Researcher: The target is a DUF2969 domain-containing protein from Liquorilactobacillus: MSKKEKNIEVVEEEKSLNGQTILELKIAEKILGQIIPDGQRFQAVFPDKSIFRTVSQKEAVNLLLRNYHLHRLD

The starting antibody Fv, numbered sequentially along each chain, is: VH: QVQLQESGPGLVKPSETLSLTCAVSGHRLTIFVKWGWIRQPPGRGLEWIGSISNTGNTYTNPSLKSRATISVDTSKNQFSLKLNSVTAADTAVYYCARTRLVGDTFAYWGQGTLVTVSS VL: DIQLTQSPSFLSASVGDRVTIICRASQGRSDDTAWYQQKPGKAPKLLIYAAFYFNSGVPSRFSGSGSGTEFTLTISSLQPEDFATYYCQQDEDDPITFGQGTKVEIK

Structure prediction before any mutation:
């Protein structure tokens, strides 16, 4: 763990993008990215706009969370 | 404000089918969540029965796969459990639940309904 | 199937104590562990998901940690309202499984 443990709450918001309902994730007002349904699959959209296509929603969420932790400095 | 409420018979005879419905209010159905059934025998731990997505994909505990059917009726904002060929071992409090928008953890639960299997 | 074993199954502690509950998975490399609190006659309440993240409204005295096959729930300063049974859950692969529970008694 980092130098100081924190209670982390992930905020989940449904939003409309080009007529499609998407899921946006945030921690402490910082946007982690979005999850966009793609048929039976999902897209994880990162803050730098790169996109990873995943088989499951859980996988897309995990990608965004890992990216947040890898780039976090406390 | 998601609210879930179980309904169905509290007493079911052995070998018959247990049938429960969960009414959902305060939430639009989306493909991001799953709807689950979890049971708890009196004085015992929690057992996941299965889950269903709004697209109809079902996930069922292998121990119950041959007997359990989970369905969703989006027009009624409800999902259901049928458990065939019940025995006394199926006596439990049955909970319906909804996942967070993120992941497969259950953030919203009904109050639970006791189903007793007895002749 | 991933079996979850909690330790201890039962503990008794005083208000203000630091309490740690361990959940051990039979296999896995997943951080997808959740913790629930259940009081008598009530539905379970989600406390922590994905090992570390808090569900809304959870008091800051609760925390989660761990990885691989061992995960912990810690209550930094036990309060009277924390009397309950605690369950861990994993959802790495099907089926979803729960630990057998840890009953926490105050006193």
């Amino acid at each position: 763990m980092s130098k100081k443990e924190k209670n982390i709450e992930v905020v989940e918001e449904e939003k409309s993008l080009n007529g499609q309902t998407i899921l946006e994730l945030k921690i402490a007002e910082k946007i982690l990215g979005q999850i966009i349904p793609d048929g039976q699959r999902f897209q994880a959209v990162f803050p730098d706009k790169s996109i990873f296509r995943t088989v499951s929603q859980k996988e897309a969420v995990n990608l965004l969370l890992r990216n947040y932790h890898l780039h976090r400095l406390d | 404000q998601v609210q879930l409420q179980e309904s169905g018979p509290g007493l079911v005879k052995p070998s018959e089918t247990l049938s429960l419905t969960c009414a959902v209010s305060g939430h639009r159905l989306t493909i991001f969540v799953k709807w689950g059934w979890i049971r708890q025998p009196p004085g015992r731990g929690l057992e996941w029965i299965g889950s269903i997505s709004n697209t109809g994909n079902t996930y069922t505990n292998p121990s119950l796969k041959s007997r359990a059917t989970i369905s969703v009726d989006t027009s009624k904002n409800q999902f259901s459990l049928k458990l065939n060929s019940v025995t006394a071992a199926d006596t439990a409090v049955y909970y319906c639940a909804r996942t967070r928008l993120v992941g497969d953890t259950f953030a919203y639960w009904g109050q639970g309904t006791l189903v007793t299997v007895s002749s | 199937d991933i079996q979850l074993t909690q330790s201890p199954s039962f503990l008794s502690a005083s208000v203000g104590d630091r309490v740690t509950i361990i959940c051990r998975a039979s296999q896995g490399r997943s951080d997808d562990t959740a913790w629930y609190q259940q009081k008598p006659g009530k539905a379970p309440k989600l406390l922590i998901y994905a090992a570390f993240y808090f569900n809304s409204g959870v008091p800051s005295r609760f925390s989660g940690s761990g990885s691989g096959t061992e995960f912990t729930l810690t209550i930094s300063s036990l309060q009277p309202e924390d009397f309950a049974t605690y369950y861990c859950q994993q959802d790495e692969d099907d089926p979803i499984t729960f630990g057998q529970g840890t009953k926490v008694e105050i006193k």

How does it sit?

Modeller: Every structure and outcome here is predicted by computation, not measured. Heavy CDR-H3 lies along the target strand bearing Glu12 and Glu14, with CDR-H1 beside it near target Leu23 and Pro37. Light CDR-L2 covers target Ile8, Val10 and Leu65, while light Asp32 and Asp91 form salt bridges with Lys58 on a target helix.

Researcher: Taking that as the baseline, what about heavy p.Val102Ile + light p.Phe54His?

Modeller: The valine touches target Glu12 and Val61; the phenylalanine rests against target Asn7 and pairs backbones with Ile8. The trial ranks about level, so the baseline stays. Isoleucine also reaches target Val10 and Leu25, and histidine hydrogen-bonds to Asn7, without net benefit.

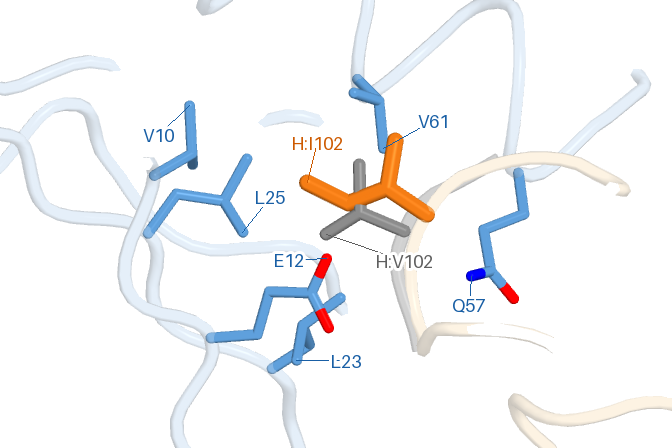
Heavy p.Val102Ile near target Val10, Glu12, Leu25 and Val61, with the old side chain gray, the new orange and target residues blue. The close-ups each come from a single predicted structure, whose polar contacts are dashed; only those that persist from model to model count as bonds in the text.

Researcher: And heavy p.Arg100Gln + p.Gly103Thr?

Modeller: The arginine forms a salt bridge with target Glu12 and bonds to Val10's backbone; the glycine grazes target Gln57. This ranks worse, with no reliable placement. Losing the charge or crowding the loop could explain it.

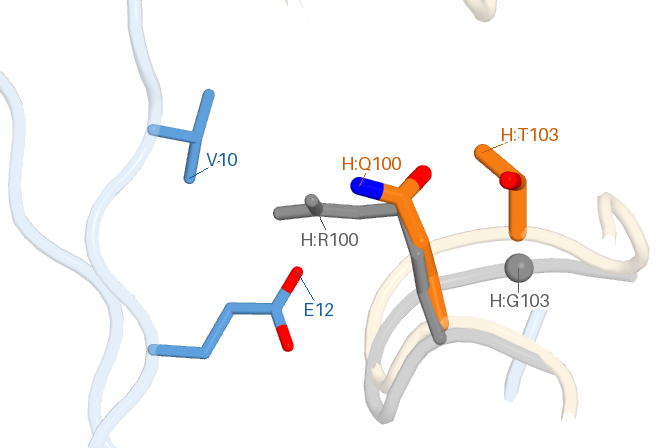
Heavy p.Arg100Gln + p.Gly103Thr beside target Val10 and Glu12.

Researcher: What about light p.Tyr49Trp + p.Tyr53Arg?

Modeller: Framework Tyr49 hydrogen-bonds to the backbone of target Val10. Tyr53 covers target Ile8, Val10 and Leu65 and bonds to His69. The pair comes out far behind in the prediction, its binding mode uncertain. Arginine probably suits that hydrophobic patch poorly, and tryptophan lacks tyrosine's hydroxyl.

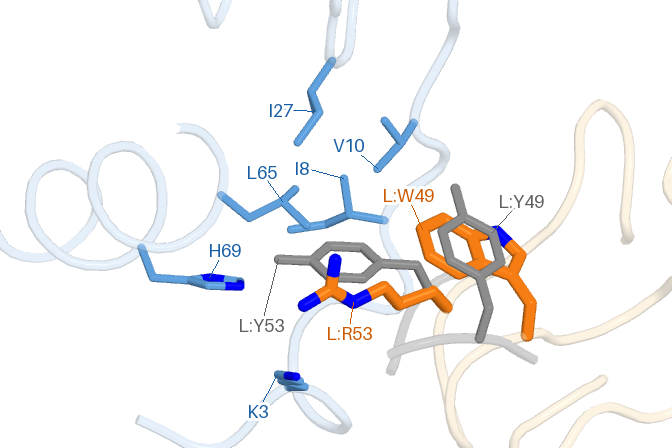
Light p.Tyr49Trp + p.Tyr53Arg near target Ile8, Val10, Leu65 and His69.

Researcher: Heavy p.Val102Asn + light p.Phe54Gln?

Modeller: These replace the valine against target Val61 and the ring against target Asn7. The design ranks far worse and cannot be placed with confidence. A polar amide may be costly where valine meets nonpolar surface, though either substitution could contribute.

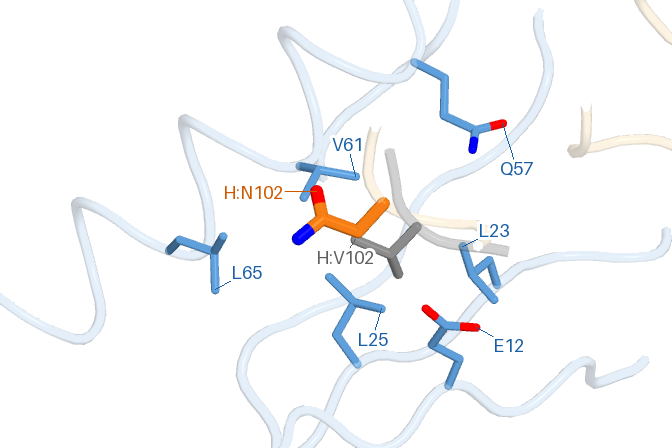
Heavy p.Val102Asn overlaid on the baseline pose, near target Glu12, Leu25 and Val61.

Researcher: How does heavy p.Thr30Phe + p.Arg100Asn fare?

Modeller: The threonine hydrogen-bonds to target Glu14, and the arginine pairs with Glu12. It ranks worse, without a dependable pose. Removing polar partners from both glutamates is a plausible cause.

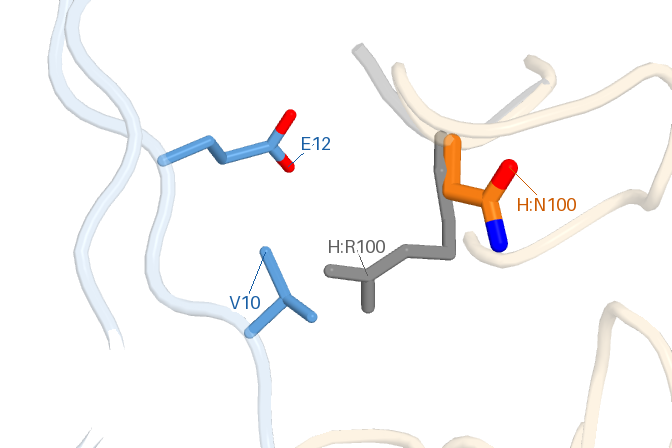
Heavy p.Arg100Asn beside target Val10 and Glu12.

Researcher: And heavy p.Asn57Leu + light p.Phe54Thr?

Modeller: The asparagine, in CDR-H2, has no lasting target contact; the phenylalanine lies against target Asn7. This comes out behind, with its position unresolved. Threonine may cover Asn7 less well than a ring.

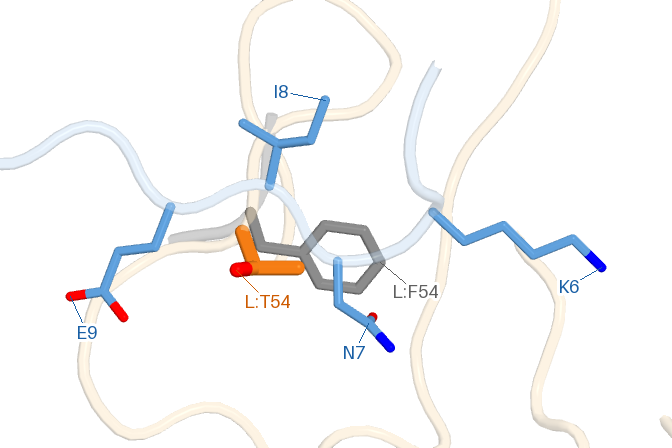
Light p.Phe54Thr by target Asn7 and Ile8.

Researcher: What happens with heavy p.Phe32Ile + light p.Tyr53Asn?

Modeller: Heavy Phe32 nestles among target Thr21, Ile22, Leu23, Pro37 and Gln57, while light Tyr53 covers the patch around target Leu65. The ranking is far worse, and no trustworthy pose emerges. Two broad aromatic contacts probably go at once.

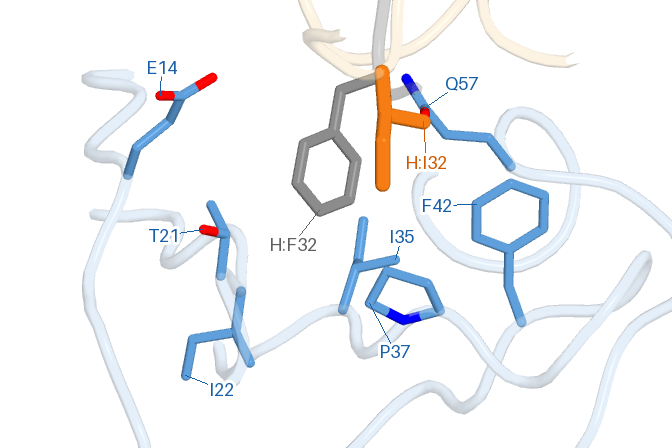
Heavy p.Phe32Ile overlaid on the baseline pose, near target Thr21, Ile22 and Pro37.

Researcher: Heavy p.Arg100Val + p.Gly103Pro?

Modeller: The arginine pairs with target Glu12, and the glycine skims Gln57. This falls far behind, with no credible placement. Valine cannot form the salt bridge, and proline may distort CDR-H3.

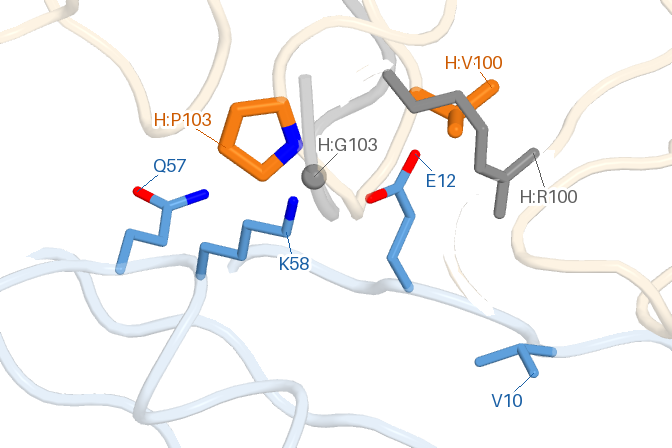
Heavy p.Arg100Val + p.Gly103Pro near target Val10, Glu12, Gln57 and Lys58.

Researcher: What about heavy p.Leu101Lys + light p.Phe52Ile?

Modeller: The leucine lies against target Glu12, Glu14 and Leu23, its backbone bonding to Glu12 and Gln57; the phenylalanine touches target Met1. The trial ranks better and becomes the baseline. Lysine keeps those contacts and adds a salt bridge to Glu14, plausibly because it combines a greasy stem with a charged tip. The isoleucine only brushes target His69, and light Asp32 loses its bridge to Lys58.

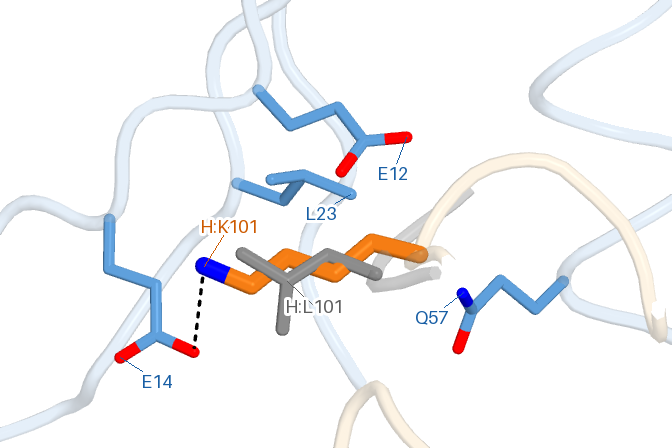
Heavy p.Leu101Lys among target Glu12, Glu14, Leu23 and Gln57.

Researcher: From there, heavy p.Phe32Ser + light p.Tyr49Phe?

Modeller: The phenylalanine fills the site around target Leu23 and Pro37; the tyrosine touches and bonds to target Val10. This ranks far worse, leaving the pose in doubt. Serine probably leaves a cavity, while light position 49 loses its hydroxyl.

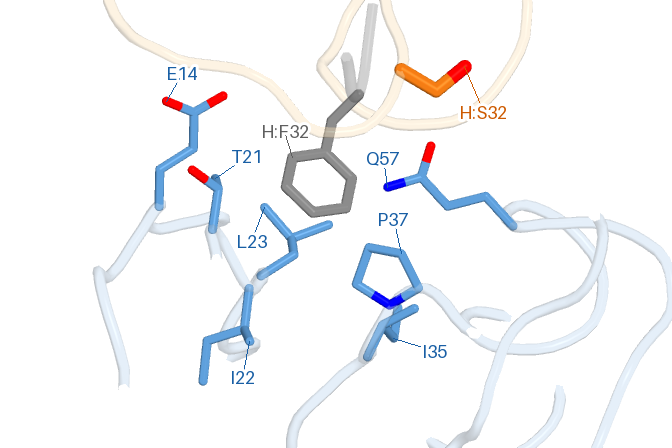
Heavy p.Phe32Ser near target Thr21, Ile22, Leu23 and Pro37.

Researcher: And heavy p.Ile31Tyr + light p.Glu92Tyr?

Modeller: The isoleucine contacts target Pro37, and the glutamate only grazes target Lys58. The ranking is essentially unchanged, so neither is kept. Heavy Tyr31 just brushes Glu14, and light Tyr92 bonds to Lys58 through its backbone, so neither ring seems to find much to cover.

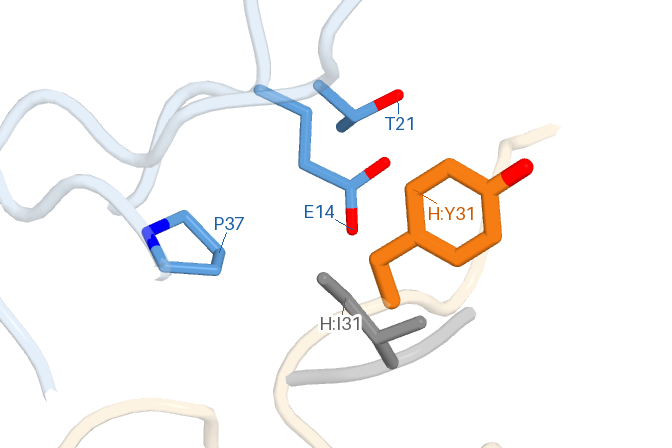
Heavy p.Ile31Tyr near target Glu14, Thr21 and Pro37.

Researcher: How about heavy p.Arg100Lys + light p.Phe54His?

Modeller: The arginine engages target Glu12 and Val10; the phenylalanine sits by target Asn7 and Ile8. This comes out ahead, and both enter the baseline. Lysine keeps the Glu12 salt bridge but drops the Val10 bond, suggesting that charge matters more. Histidine adds a bond to Ile8's backbone, and light Val58 gains one to Asn7. Neither substitution can take sole credit.

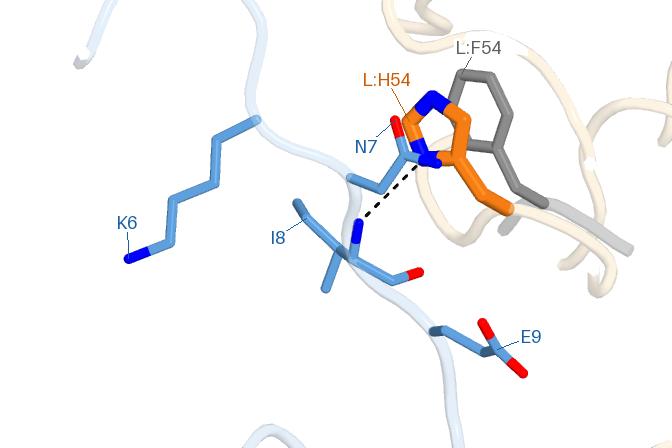
Light p.Phe54His by target Asn7 and Ile8.

Researcher: Heavy p.Val102Ala + light p.Tyr53Trp?

Modeller: The valine now touches target Glu12, Leu25 and Val61, and the tyrosine target Ile8, Val10, Ile27 and Leu65. The result ranks worse. Alanine loses Leu25 and Val61, tryptophan trades Ile8 for Tyr68, and light Tyr49 and His54 lose their bonds to the target backbone. Both sites may be sensitive to size.

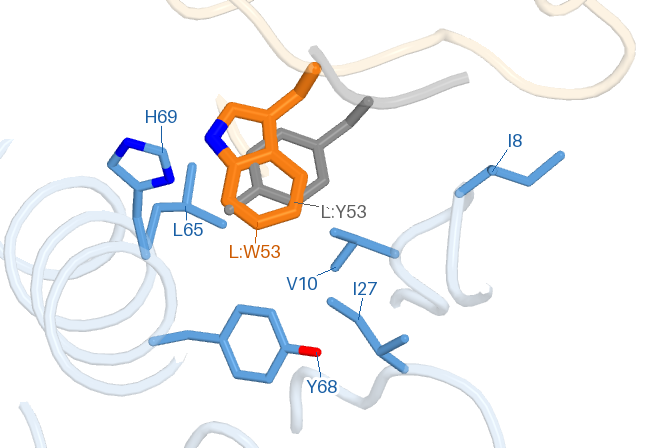
Light p.Tyr53Trp among target Ile8, Val10, Ile27, Leu65 and Tyr68.

Researcher: What about light p.Tyr53Asn + p.Asp91Ser?

Modeller: The tyrosine spans that hydrophobic patch; the aspartate, in CDR-L3, now holds target Lys58 only by a backbone bond. The pair lands far behind. Serine preserves that bond. Asparagine bonds to target Ile8's backbone but loses Ile27 and Leu65, the likelier cost.

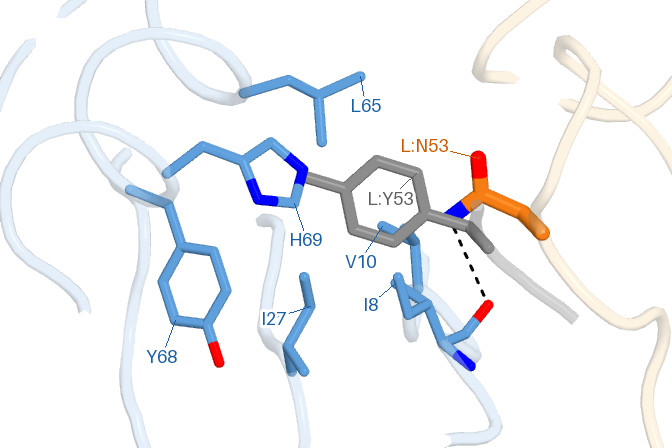
Light p.Tyr53Asn near target Ile8, Val10, Ile27 and Leu65.

Researcher: And heavy p.Val102Leu + light p.Tyr53Arg?

Modeller: The valine meets target Leu25 and Val61, the tyrosine target Val10 and Leu65. It ranks far worse, with no convincing placement. Charge on the hydrophobic patch is again suspect, though leucine's different branching may also matter.

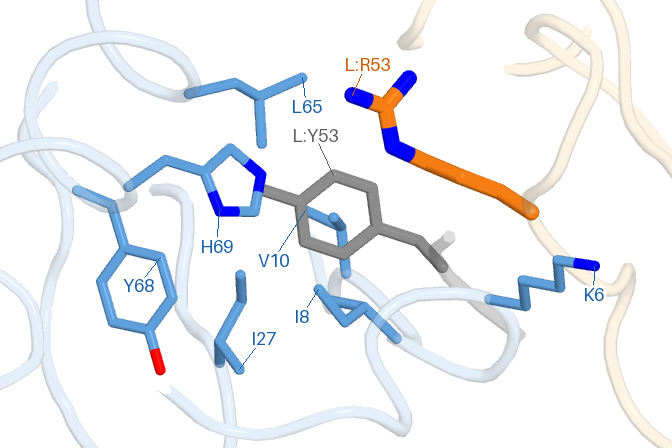
Light p.Tyr53Arg near target Ile8, Val10, Ile27 and Leu65.

Researcher: Light p.Asp32Asn + p.Tyr53Asp?

Modeller: The aspartate, in CDR-L1, now hydrogen-bonds to target Asn62, and the tyrosine covers Ile8 through Leu65's patch. This trial finishes far behind, its pose unsettled. Burying a short, charged side chain at light position 53 is probably expensive.

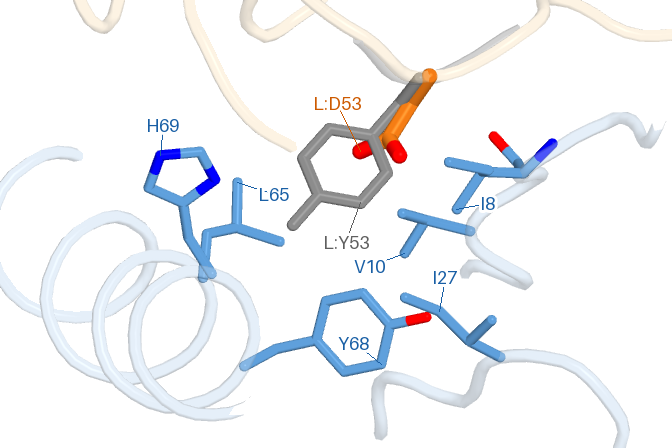
Light p.Tyr53Asp overlaid on the baseline pose, near target Ile8, Val10 and Leu65.

Researcher: How does light p.Asp32Phe + p.Asp91Tyr fare?

Modeller: The aspartates bond to target Asn62 and Lys58 respectively, neither now by a salt bridge. The design ranks better and becomes the baseline. Light Phe32 lies against Lys58 and Asn62, and Tyr91 retains the backbone bond. Light Tyr53 and Ser56 gain bonds to target Leu65 and Glu9. Covering the helix may be worth more than keeping unpaired acids.

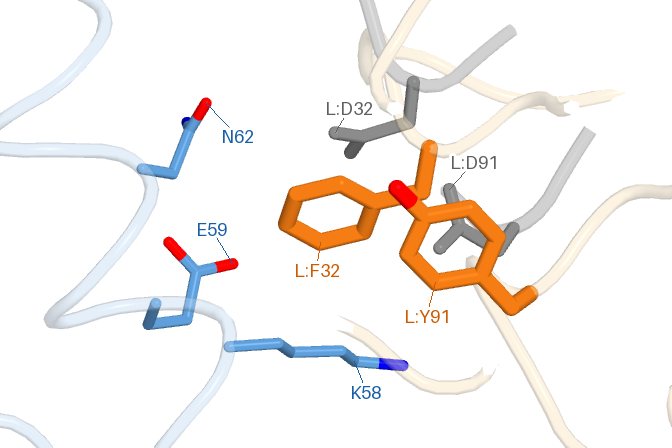
Light p.Asp32Phe + p.Asp91Tyr by target Lys58, Glu59 and Asn62.

Researcher: And heavy p.Ile31Lys + light p.Tyr53Ser?

Modeller: The isoleucine touches target Pro37; the tyrosine covers target Ile8, Val10 and Leu65. It ranks far worse. Lysine only skims target Thr21 and serine reaches just Ile8, so lost hydrophobic contact is the likely reason.

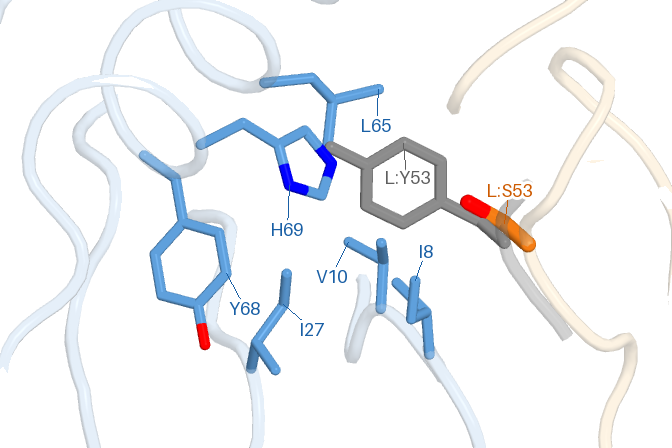
Light p.Tyr53Ser near target Ile8, Val10 and Leu65.

Researcher: Which design is best overall?

Modeller: The one carrying heavy p.Arg100Lys + p.Leu101Lys and light p.Asp32Phe + p.Phe52Ile + p.Phe54His + p.Asp91Tyr. It ranks far better than the start, with a confidently predicted interface.

Its sequence is: VH: QVQLQESGPGLVKPSETLSLTCAVSGHRLTIFVKWGWIRQPPGRGLEWIGSISNTGNTYTNPSLKSRATISVDTSKNQFSLKLNSVTAADTAVYYCARTKKVGDTFAYWGQGTLVTVSS VL: DIQLTQSPSFLSASVGDRVTIICRASQGRSDFTAWYQQKPGKAPKLLIYAAIYHNSGVPSRFSGSGSGTEFTLTISSLQPEDFATYYCQQYEDDPITFGQGTKVEIK

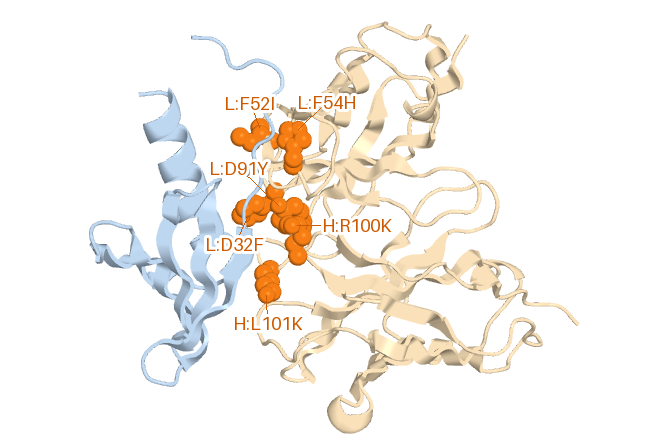
The final complex, with the target pale blue, the binder pale orange and side chains that differ from the start as orange spheres.

Researcher: What does this target want from a binder?

Modeller: Substitutions came in pairs, so individual roles are inferred. The predictions favor positive charges at heavy 100 and 101, facing target Glu12 and Glu14, and a branched hydrophobe such as valine at heavy 102, against target Leu25 and Val61. They favor phenylalanine at heavy 32 near target Pro37, and tyrosine at light 53 over target Ile8, Val10 and Leu65. Light Tyr49 and His54 supply bonds to the target backbone, while aromatics at light 32 and 91 suit the region around target Lys58.

Avoid neutralizing heavy 100, shrinking heavy 32, or making heavy 102 tiny or polar. Above all, keep small, polar or charged residues out of light 53: every design that replaces its tyrosine, even with tryptophan, comes out behind in the prediction.